User: The target is cation transport regulator ChaB: MPYKSRSALPEAVKSHLPKHAQDIYLAAFNHAWEEYKNPEDRRGDESREEVAHKVAWAAVKQKYQKSGDDWVEK

The starting nanobody, with residues numbered sequentially along each chain, is: DVQLVESGGGLVQPGGSLRLSCAASGRTSSSSIYGWFRQAPGKAREFVVAIDGDGDTADAVSLEGRFTISRDNAKNTVYLQINSLRPEDTAVYYCASMFSGPLYTRYTEKDFDYWGQGTLVTVSS

In silico complex, binder last:
Amino acid sequence: MPYKSRSALPEAVKSHLPKHAQDIYLAAFNHAWEEYKNPEDRRGDESREEVAHKVAWAAVKQKYQKSGDDWVEK
Amino acid sequence: DVQLVESGGGLVQPGGSLRLSCAASGRTSSSSIYGWFRQAPGKAREFVVAIDGDGDTADAVSLEGRFTISRDNAKNTVYLQINSLRPEDTAVYYCASMFSGPLYTRYTEKDFDYWGQGTLVTVSS
């Protein structure tokens, strides 16, 4: 698992997302990391990390929306 | 990993213009966010401008209009156009990158994962 806890998340994630959204990000990232470990399961030349970050942000956006530099529940 | 190499710095007169380049190599991505920071002598490194994978940009409020970021994904290169140069723009300019994500108007150097070595811009009267 590339991130063990919220504290290990990238600073840009921790400093802008509320804790519940960070939990969504963490779970989605780690799941996608395992799901896309093989390059043939990815689109184009995306790296494993890039795909996992994209999936994590998509999961956050299901329940949160960006308001300026902050995020609020939908 | 990503390597970033800035170029285009030099000595310019006030009122002039300069275009900095940042060549990215390694595990680059069209979805990465690239940013420019600068550090004047005796000051902290400060955010200037950033561009995301869709080409949207965000800049520090006090610098709007004089600093324009662009990117060329085919060349893996990011540019900073600096117009109407002033002596207070004298600084080392750094290119930085991070994974894809939302574009913000505020960043610190901790937000970015990869950094170049910098290119010096000197504006002298």

Model: All structures and binding outcomes here are computed predictions, not measurements.

User: So if I introduce Ser29Trp in the binder's CDR1, does binding go down?

Model: No, predicted binding goes up. The serine hydrogen-bonds to target Glu50, whereas the tryptophan rests against it, and binder Asp111 gains a hydrogen bond to target Ser15. The broad ring may help by covering more surface. This variant becomes the baseline.

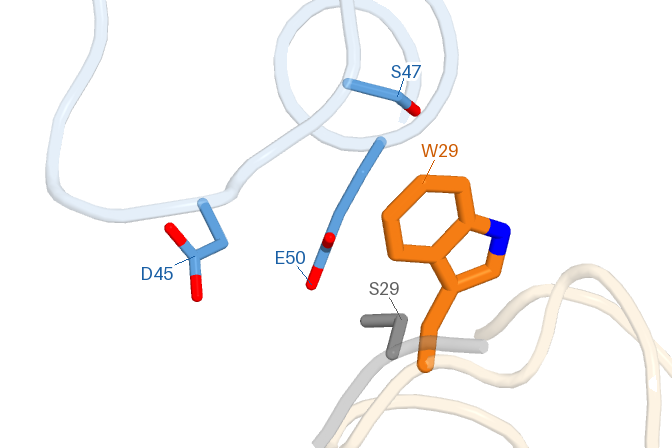
Ser29Trp near target Asp45, Ser47 and Glu50, with the old side chain gray, the new one orange and target residues blue. In every panel, a dashed line is a polar contact in that particular model; some don't hold up in repeat predictions, and the text doesn't count them.

User: Is binding diminished in the variant with Phe99Trp and Tyr104Val in CDR3?

Model: No; it is predicted to be enhanced. Trp99 keeps phenylalanine's contacts with target Glu50 and His53 and also reaches Glu49. Val104 stays against target His16 and Asp69 but gives up tyrosine's contacts with Lys66 and Trp71.

The binder shifts, so its Asp54 forms a salt bridge with target Lys61 and its Ser100 hydrogen-bonds to target Tyr25 and the His53 backbone. Meanwhile, binder Arg27, Ser31 and Pro102 lose links to target Glu49, Glu50 and Lys66, respectively. Both substitutions carry forward, though neither can be credited alone.

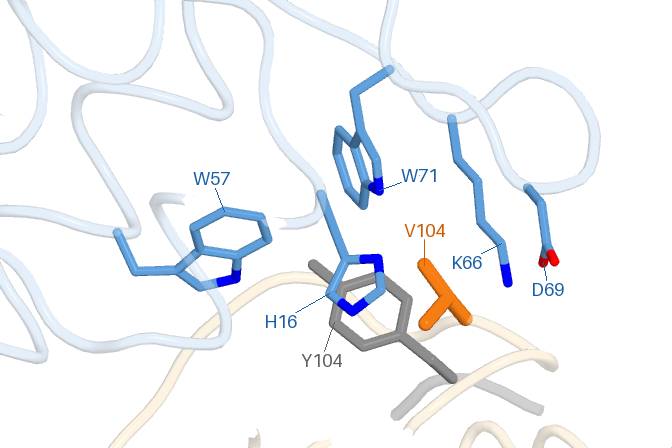
Tyr104Val with target His16, Trp57, Lys66, Asp69 and Trp71.

User: What does Gly101Lys in CDR3 do to the strength of the complex?

Model: It greatly weakens the modelled complex, leaving no reliable binding arrangement. Gly101 only grazes target Trp57, so its value may lie in its small size or the backbone turn it permits. The baseline keeps glycine.

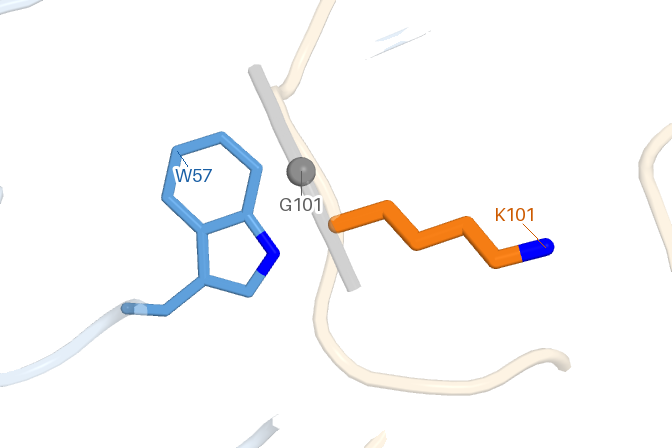
Gly101Lys beside target Trp57.

User: Do Trp99Phe, Gly101Glu and Leu103Gly strengthen how the binder holds onto the target?

Model: No, predicted binding gets much weaker, and the binder's placement becomes uncertain. In the baseline, Trp99 lies against target Glu49, Glu50 and His53, and Leu103 bonds through its backbone to target Lys66. Losing Gly101 could again be enough, but the other substitutions may contribute. None is kept.

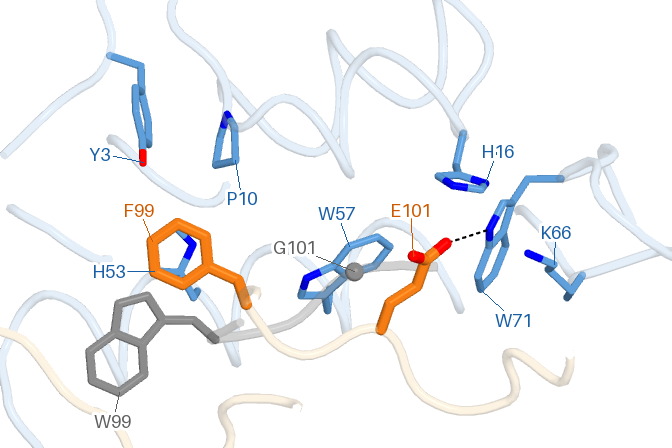
Trp99Phe and Gly101Glu with target residues including His53, Trp57 and Lys66.

User: If I introduce Pro102His in CDR3, does binding go down?

Model: Yes, predicted binding drops sharply, with no dependable pose. Pro102 nestles among target Ala12, His16, Leu17, Trp57 and Trp71. Its compact, rigid ring probably suits this largely nonpolar pocket better than a polar histidine, and it stays.

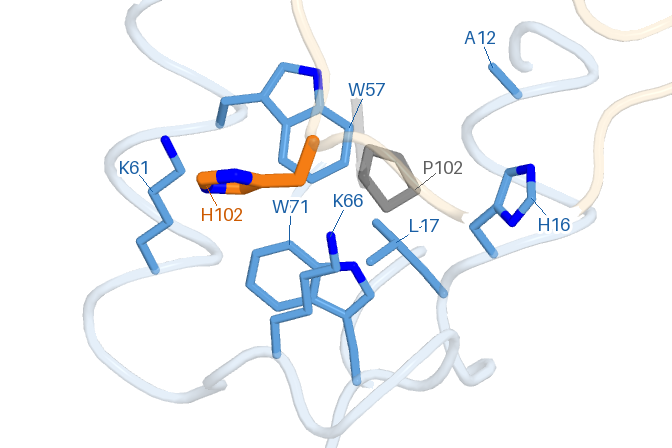
Pro102His with target residues including Ala12, His16, Leu17, Trp57 and Trp71.

User: Is binding diminished in the CDR3 variant combining Ser100Met, Arg106Ser and Tyr107His?

Model: No; computed binding is enhanced. Met100 loses serine's side-chain hydrogen bonding but still lies against target Trp57 and bonds to Tyr25 through its own backbone. Ser106 gives up salt bridges to target Asp69 and Asp70, instead hydrogen-bonding to Asp69 through backbone and hydroxyl. His107 only brushes target His16, where tyrosine packed.

Binder Thr28 also gains contacts with target Glu46 and Glu50. The contributions cannot be separated, and all three substitutions enter the baseline.

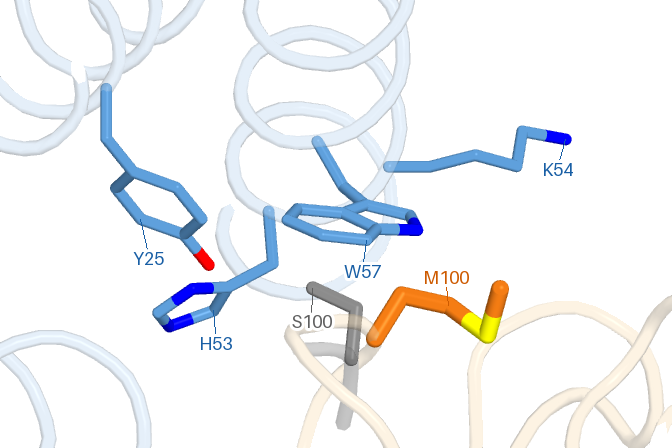
Ser100Met with target Tyr25, His53, Lys54 and Trp57.

User: What do Pro102Ile, Val104Glu and Asp111Ala do to the strength of the complex?

Model: They weaken it severely in the prediction, which cannot place the binder reliably. The variant removes the pocket proline and Asp111's hydrogen bond to target His16, and puts a negative charge where valine touched the acidic target Asp69. Any of these could hurt. The baseline stands.

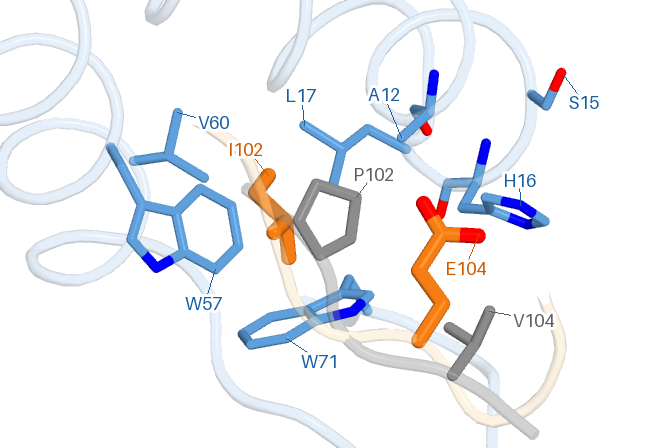
Pro102Ile and Val104Glu laid onto the earlier design's pose, with target residues including His16, Trp57 and Trp71.

User: Do Trp29Ser and Ser32Ala in CDR1, with Thr105Ala in CDR3, strengthen the binder's hold?

Model: Yes, they strengthen predicted binding. By now Trp29 has no lasting contact with the target, and restoring serine recovers the hydrogen bond to target Glu50. Binder position 32 makes no stable contact either way. Ala105 loses threonine's side-chain contacts with target Asp69 but keeps the backbone hydrogen bond.

Binder Met100 now also lies against target Glu50, His53 and Lys54, while binder Arg27 and Thr28 lose some contacts. This becomes the baseline. The reversal at position 29 suggests that an early gain can become dispensable as the interface changes.

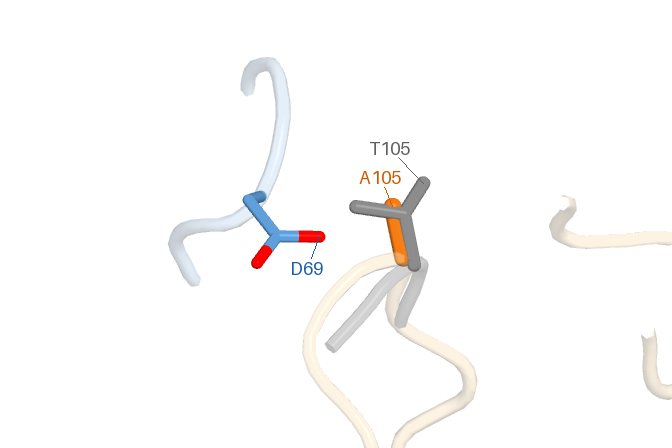
Thr105Ala beside target Asp69.

User: So if I introduce Pro102Gly, does binding go down?

Model: Yes, it is predicted to drop steeply, and no trustworthy pose emerges. Glycine removes the ring from the target pocket, which now includes Val13, and frees the backbone. Both lost packing and a looser loop are plausible causes. Proline is retained.

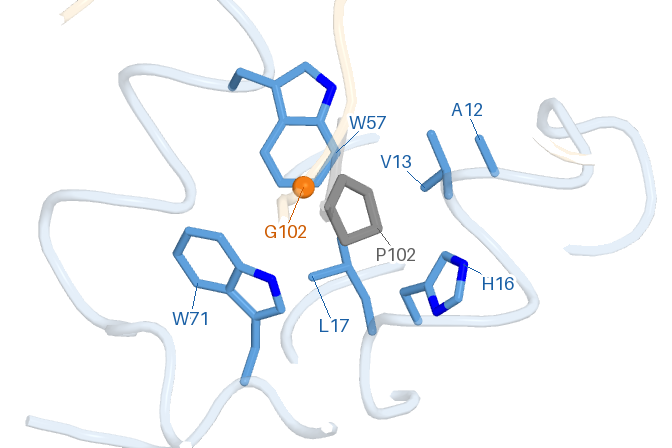
Pro102Gly with target Ala12, Val13, His16, Leu17, Trp57 and Trp71.

User: Is binding to the target diminished in the Met100His variant?

Model: Yes, greatly diminished in the prediction. Histidine still touches target His53, Lys54 and Trp57, but loses the contact with Glu50 and the backbone hydrogen bond to Tyr25. Flexible methionine may follow this surface more easily than a stiff ring, and it remains in the baseline.

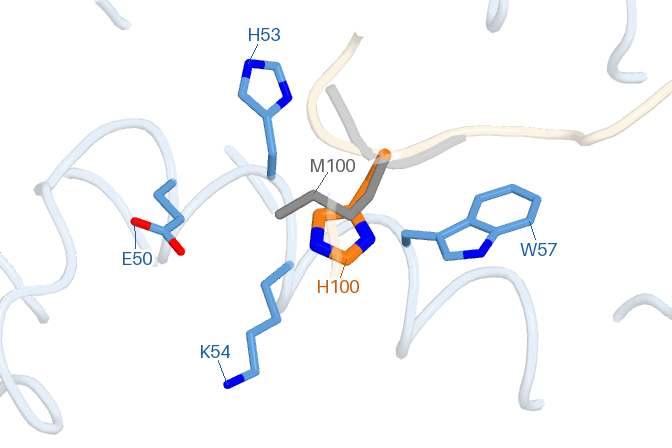
Met100His with target Glu50, His53, Lys54 and Trp57.

User: What do Trp99Arg, Pro102Tyr and His107Ser do to the complex?

Model: They are predicted to weaken it greatly, leaving its geometry unresolved. Trp99, which packs along a target helix and hydrogen-bonds to its Glu49, is replaced together with the pocket proline. His107 only skims target His16. Losing proline could suffice, though this variant does not isolate it. Nothing carries forward.

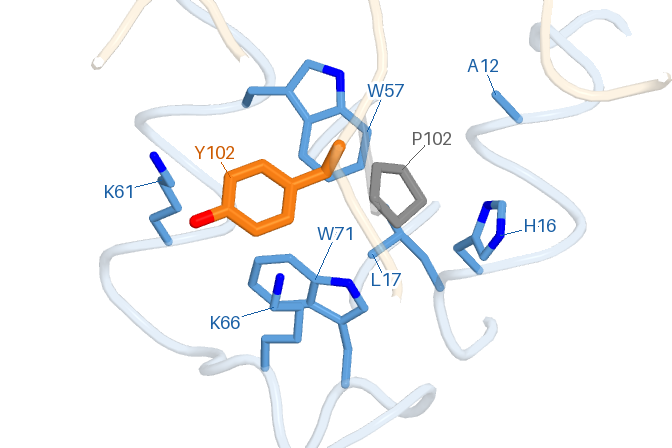
Pro102Tyr with target residues including His16, Leu17, Trp57 and Trp71.

User: Do Arg27Val, Gly101Lys and Ser106Gly strengthen the hold on the target?

Model: No, modelled binding gets far weaker, without a credible pose. The variant removes the charge that Arg27 once more pairs with target Glu49, and the Ser106 hydroxyl that bonds to target Asp69. Gly101Lys was already damaging alone, so this says little about the others. The baseline is unchanged.

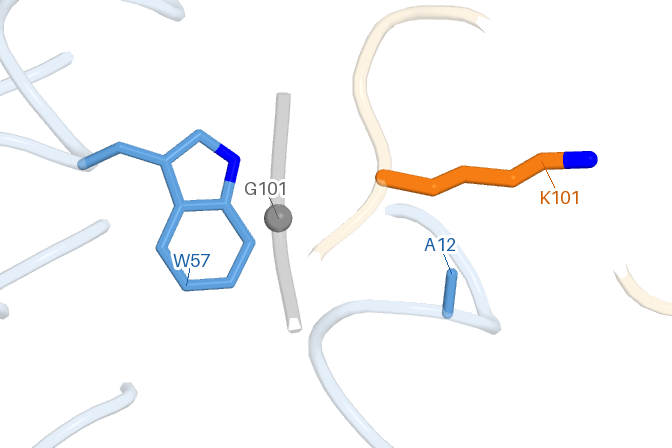
Gly101Lys with target Ala12 and Trp57.

User: If I introduce Arg27Gly, Ala58Gln and Met100Val, does binding go down?

Model: Yes, predicted binding drops. In CDR2, Gln58 hydrogen-bonds to target Lys66, which alanine hardly reached, but Gly27 loses the salt bridge to target Glu49. Val100 touches target Tyr25, His53, Lys54 and Trp57, without methionine's Glu50 contact or backbone bond to Tyr25.

Binder Ser31 also meets target Lys54, while binder Pro102 leaves target Val13. The losses apparently outweigh the gains, and the variant is set aside.

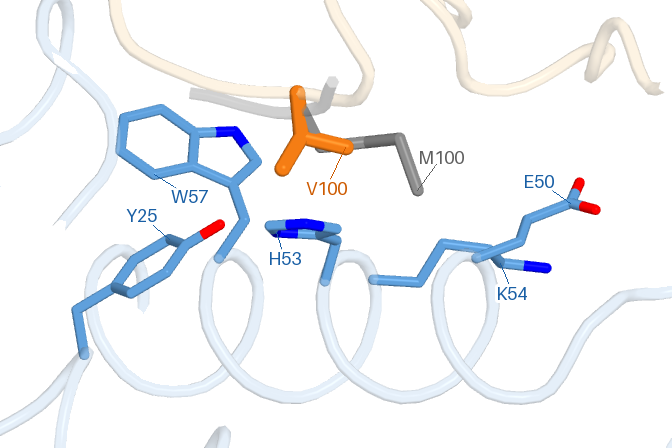
Met100Val with target Tyr25, Glu50, His53, Lys54 and Trp57.

User: Is binding diminished in the variant with Asp54Gly and Ser106Gly?

Model: Yes, computed binding is much diminished. Gly54 in CDR2 cannot form the salt bridge to target Lys61, and Gly106 keeps only its backbone bond to target Asp69. Binder Met100 also loses its bond to target Tyr25. Either polar side chain may matter, and both stay.

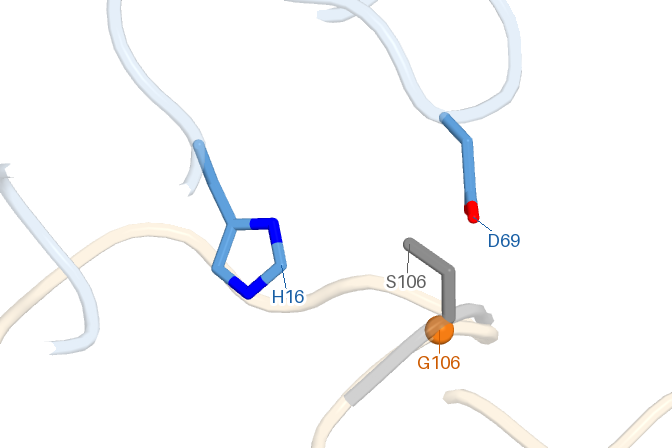
Ser106Gly with target His16 and Asp69.

User: What do Gly101Trp, His107Ser and Lys110His in CDR3 do to the strength of the complex?

Model: They weaken the predicted complex drastically, and the binder has no clear placement. The original residues only graze target Trp57, His16 and Glu11, respectively, so lost contacts explain little. Tryptophan may crowd or distort the loop at position 101. The baseline holds.

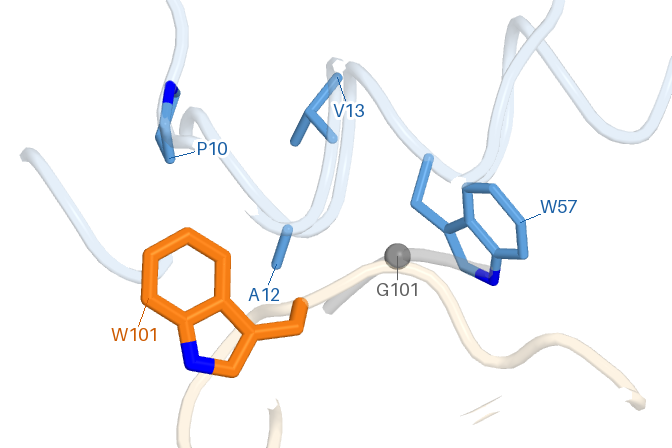
Gly101Trp with target Pro10, Ala12, Val13 and Trp57.

User: Do Arg27Lys, Asp54His and Leu103Val strengthen the binder's grip?

Model: No, binding is expected to be much weaker. Lys27 keeps the positive charge but not the salt bridge to target Glu49, and His54 loses the one to target Lys61. Val103 preserves the backbone bond to target Lys66.

Binder Met100 loses its links to target Tyr25 and Glu50, and binder Pro102 its contact with target Val13, suggesting a wider disturbance. None of the substitutions is adopted.

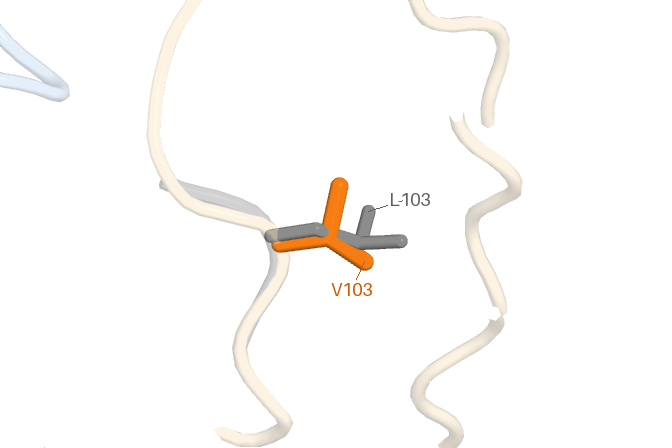
Leu103Val, with no target residue close enough to be drawn.

User: So if I introduce Val104Ala and Ser106Trp, does binding go down?

Model: Yes, predicted binding falls a long way, and the pose is uncertain. Alanine offers less surface than valine to target His16 and Asp69, while tryptophan replaces a small hydrogen-bonding partner of that aspartate with a bulky ring. Either could unsettle the loop, so the baseline remains.

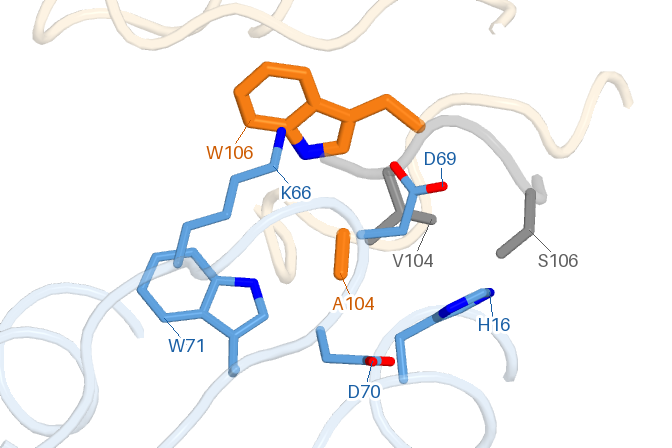
Val104Ala and Ser106Trp with target His16, Lys66, Asp69, Asp70 and Trp71.

User: Is binding diminished in the Leu103Gln variant?

Model: Yes, modelled binding is strongly diminished. Glutamine only brushes target Lys66 and Trp71, losing the backbone bond to Lys66, and binder Met100 loses its bond to target Tyr25. Leucine's side chain may therefore help indirectly, by positioning the loop. It is kept.

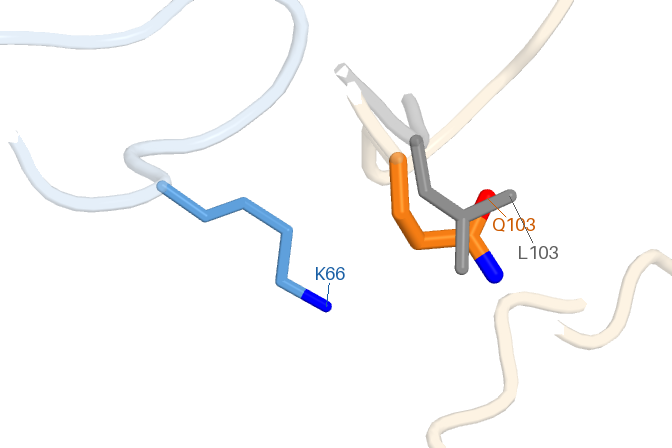
Leu103Gln beside target Lys66.

User: What does Pro102Val do to the strength of the complex?

Model: It weakens it greatly in the prediction, with no convincing pose. Valine is nonpolar and close to proline in size, so filling the pocket by target Trp57 and Trp71 probably also depends on proline's ring shape or backbone constraint. The baseline keeps proline.

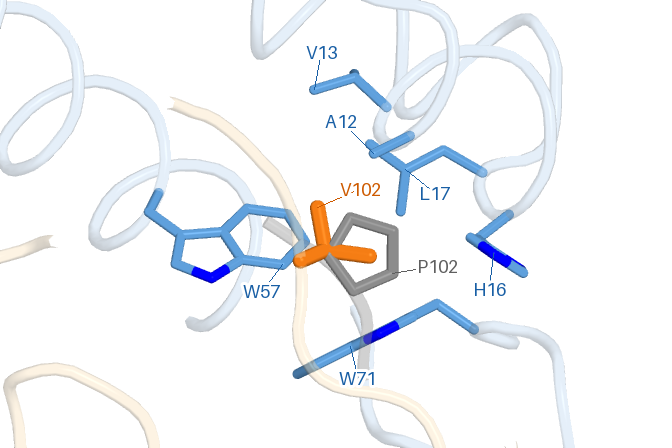
Pro102Val with target Ala12, Val13, His16, Leu17, Trp57 and Trp71.

User: Which design is best overall?

Model: The current baseline, which is predicted to bind far better than the start and has a confidently modelled interface. It carries Ser32Ala, Phe99Trp, Ser100Met, Tyr104Val, Thr105Ala, Arg106Ser and Tyr107His.

Its sequence is: DVQLVESGGGLVQPGGSLRLSCAASGRTSSSAIYGWFRQAPGKAREFVVAIDGDGDTADAVSLEGRFTISRDNAKNTVYLQINSLRPEDTAVYYCASMWMGPLVASHTEKDFDYWGQGTLVTVSS

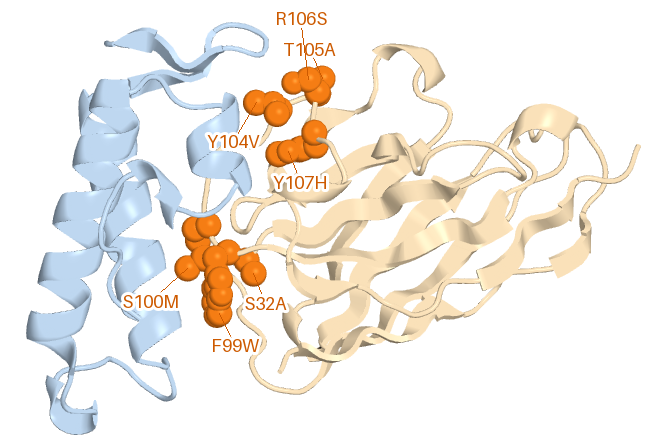
The whole final complex, with the target pale blue, the binder pale orange and side chains that differ from the start as orange spheres.

User: What does this target want from a binder?

Model: The predictions favor an interface carried by CDR3. Single substitutions give the clearest support for flexible Met100 against target His53, Lys54 and Trp57, glycine at 101, proline at 102 in the largely nonpolar pocket, and Leu103 with its backbone bonded to target Lys66.

Combined substitutions suggest a large aromatic at binder position 99, a compact nonpolar residue at 104, and small residues at 105 and 106 whose backbones, along with the Ser106 hydroxyl, bond to target Asp69. They also favor keeping binder Arg27 and Asp54 opposite target Glu49 and Lys61.

The predictions argue against replacing Pro102, putting large or charged residues at 101, placing histidine at 100 or glutamine at 103, and giving up the flanking salt bridges.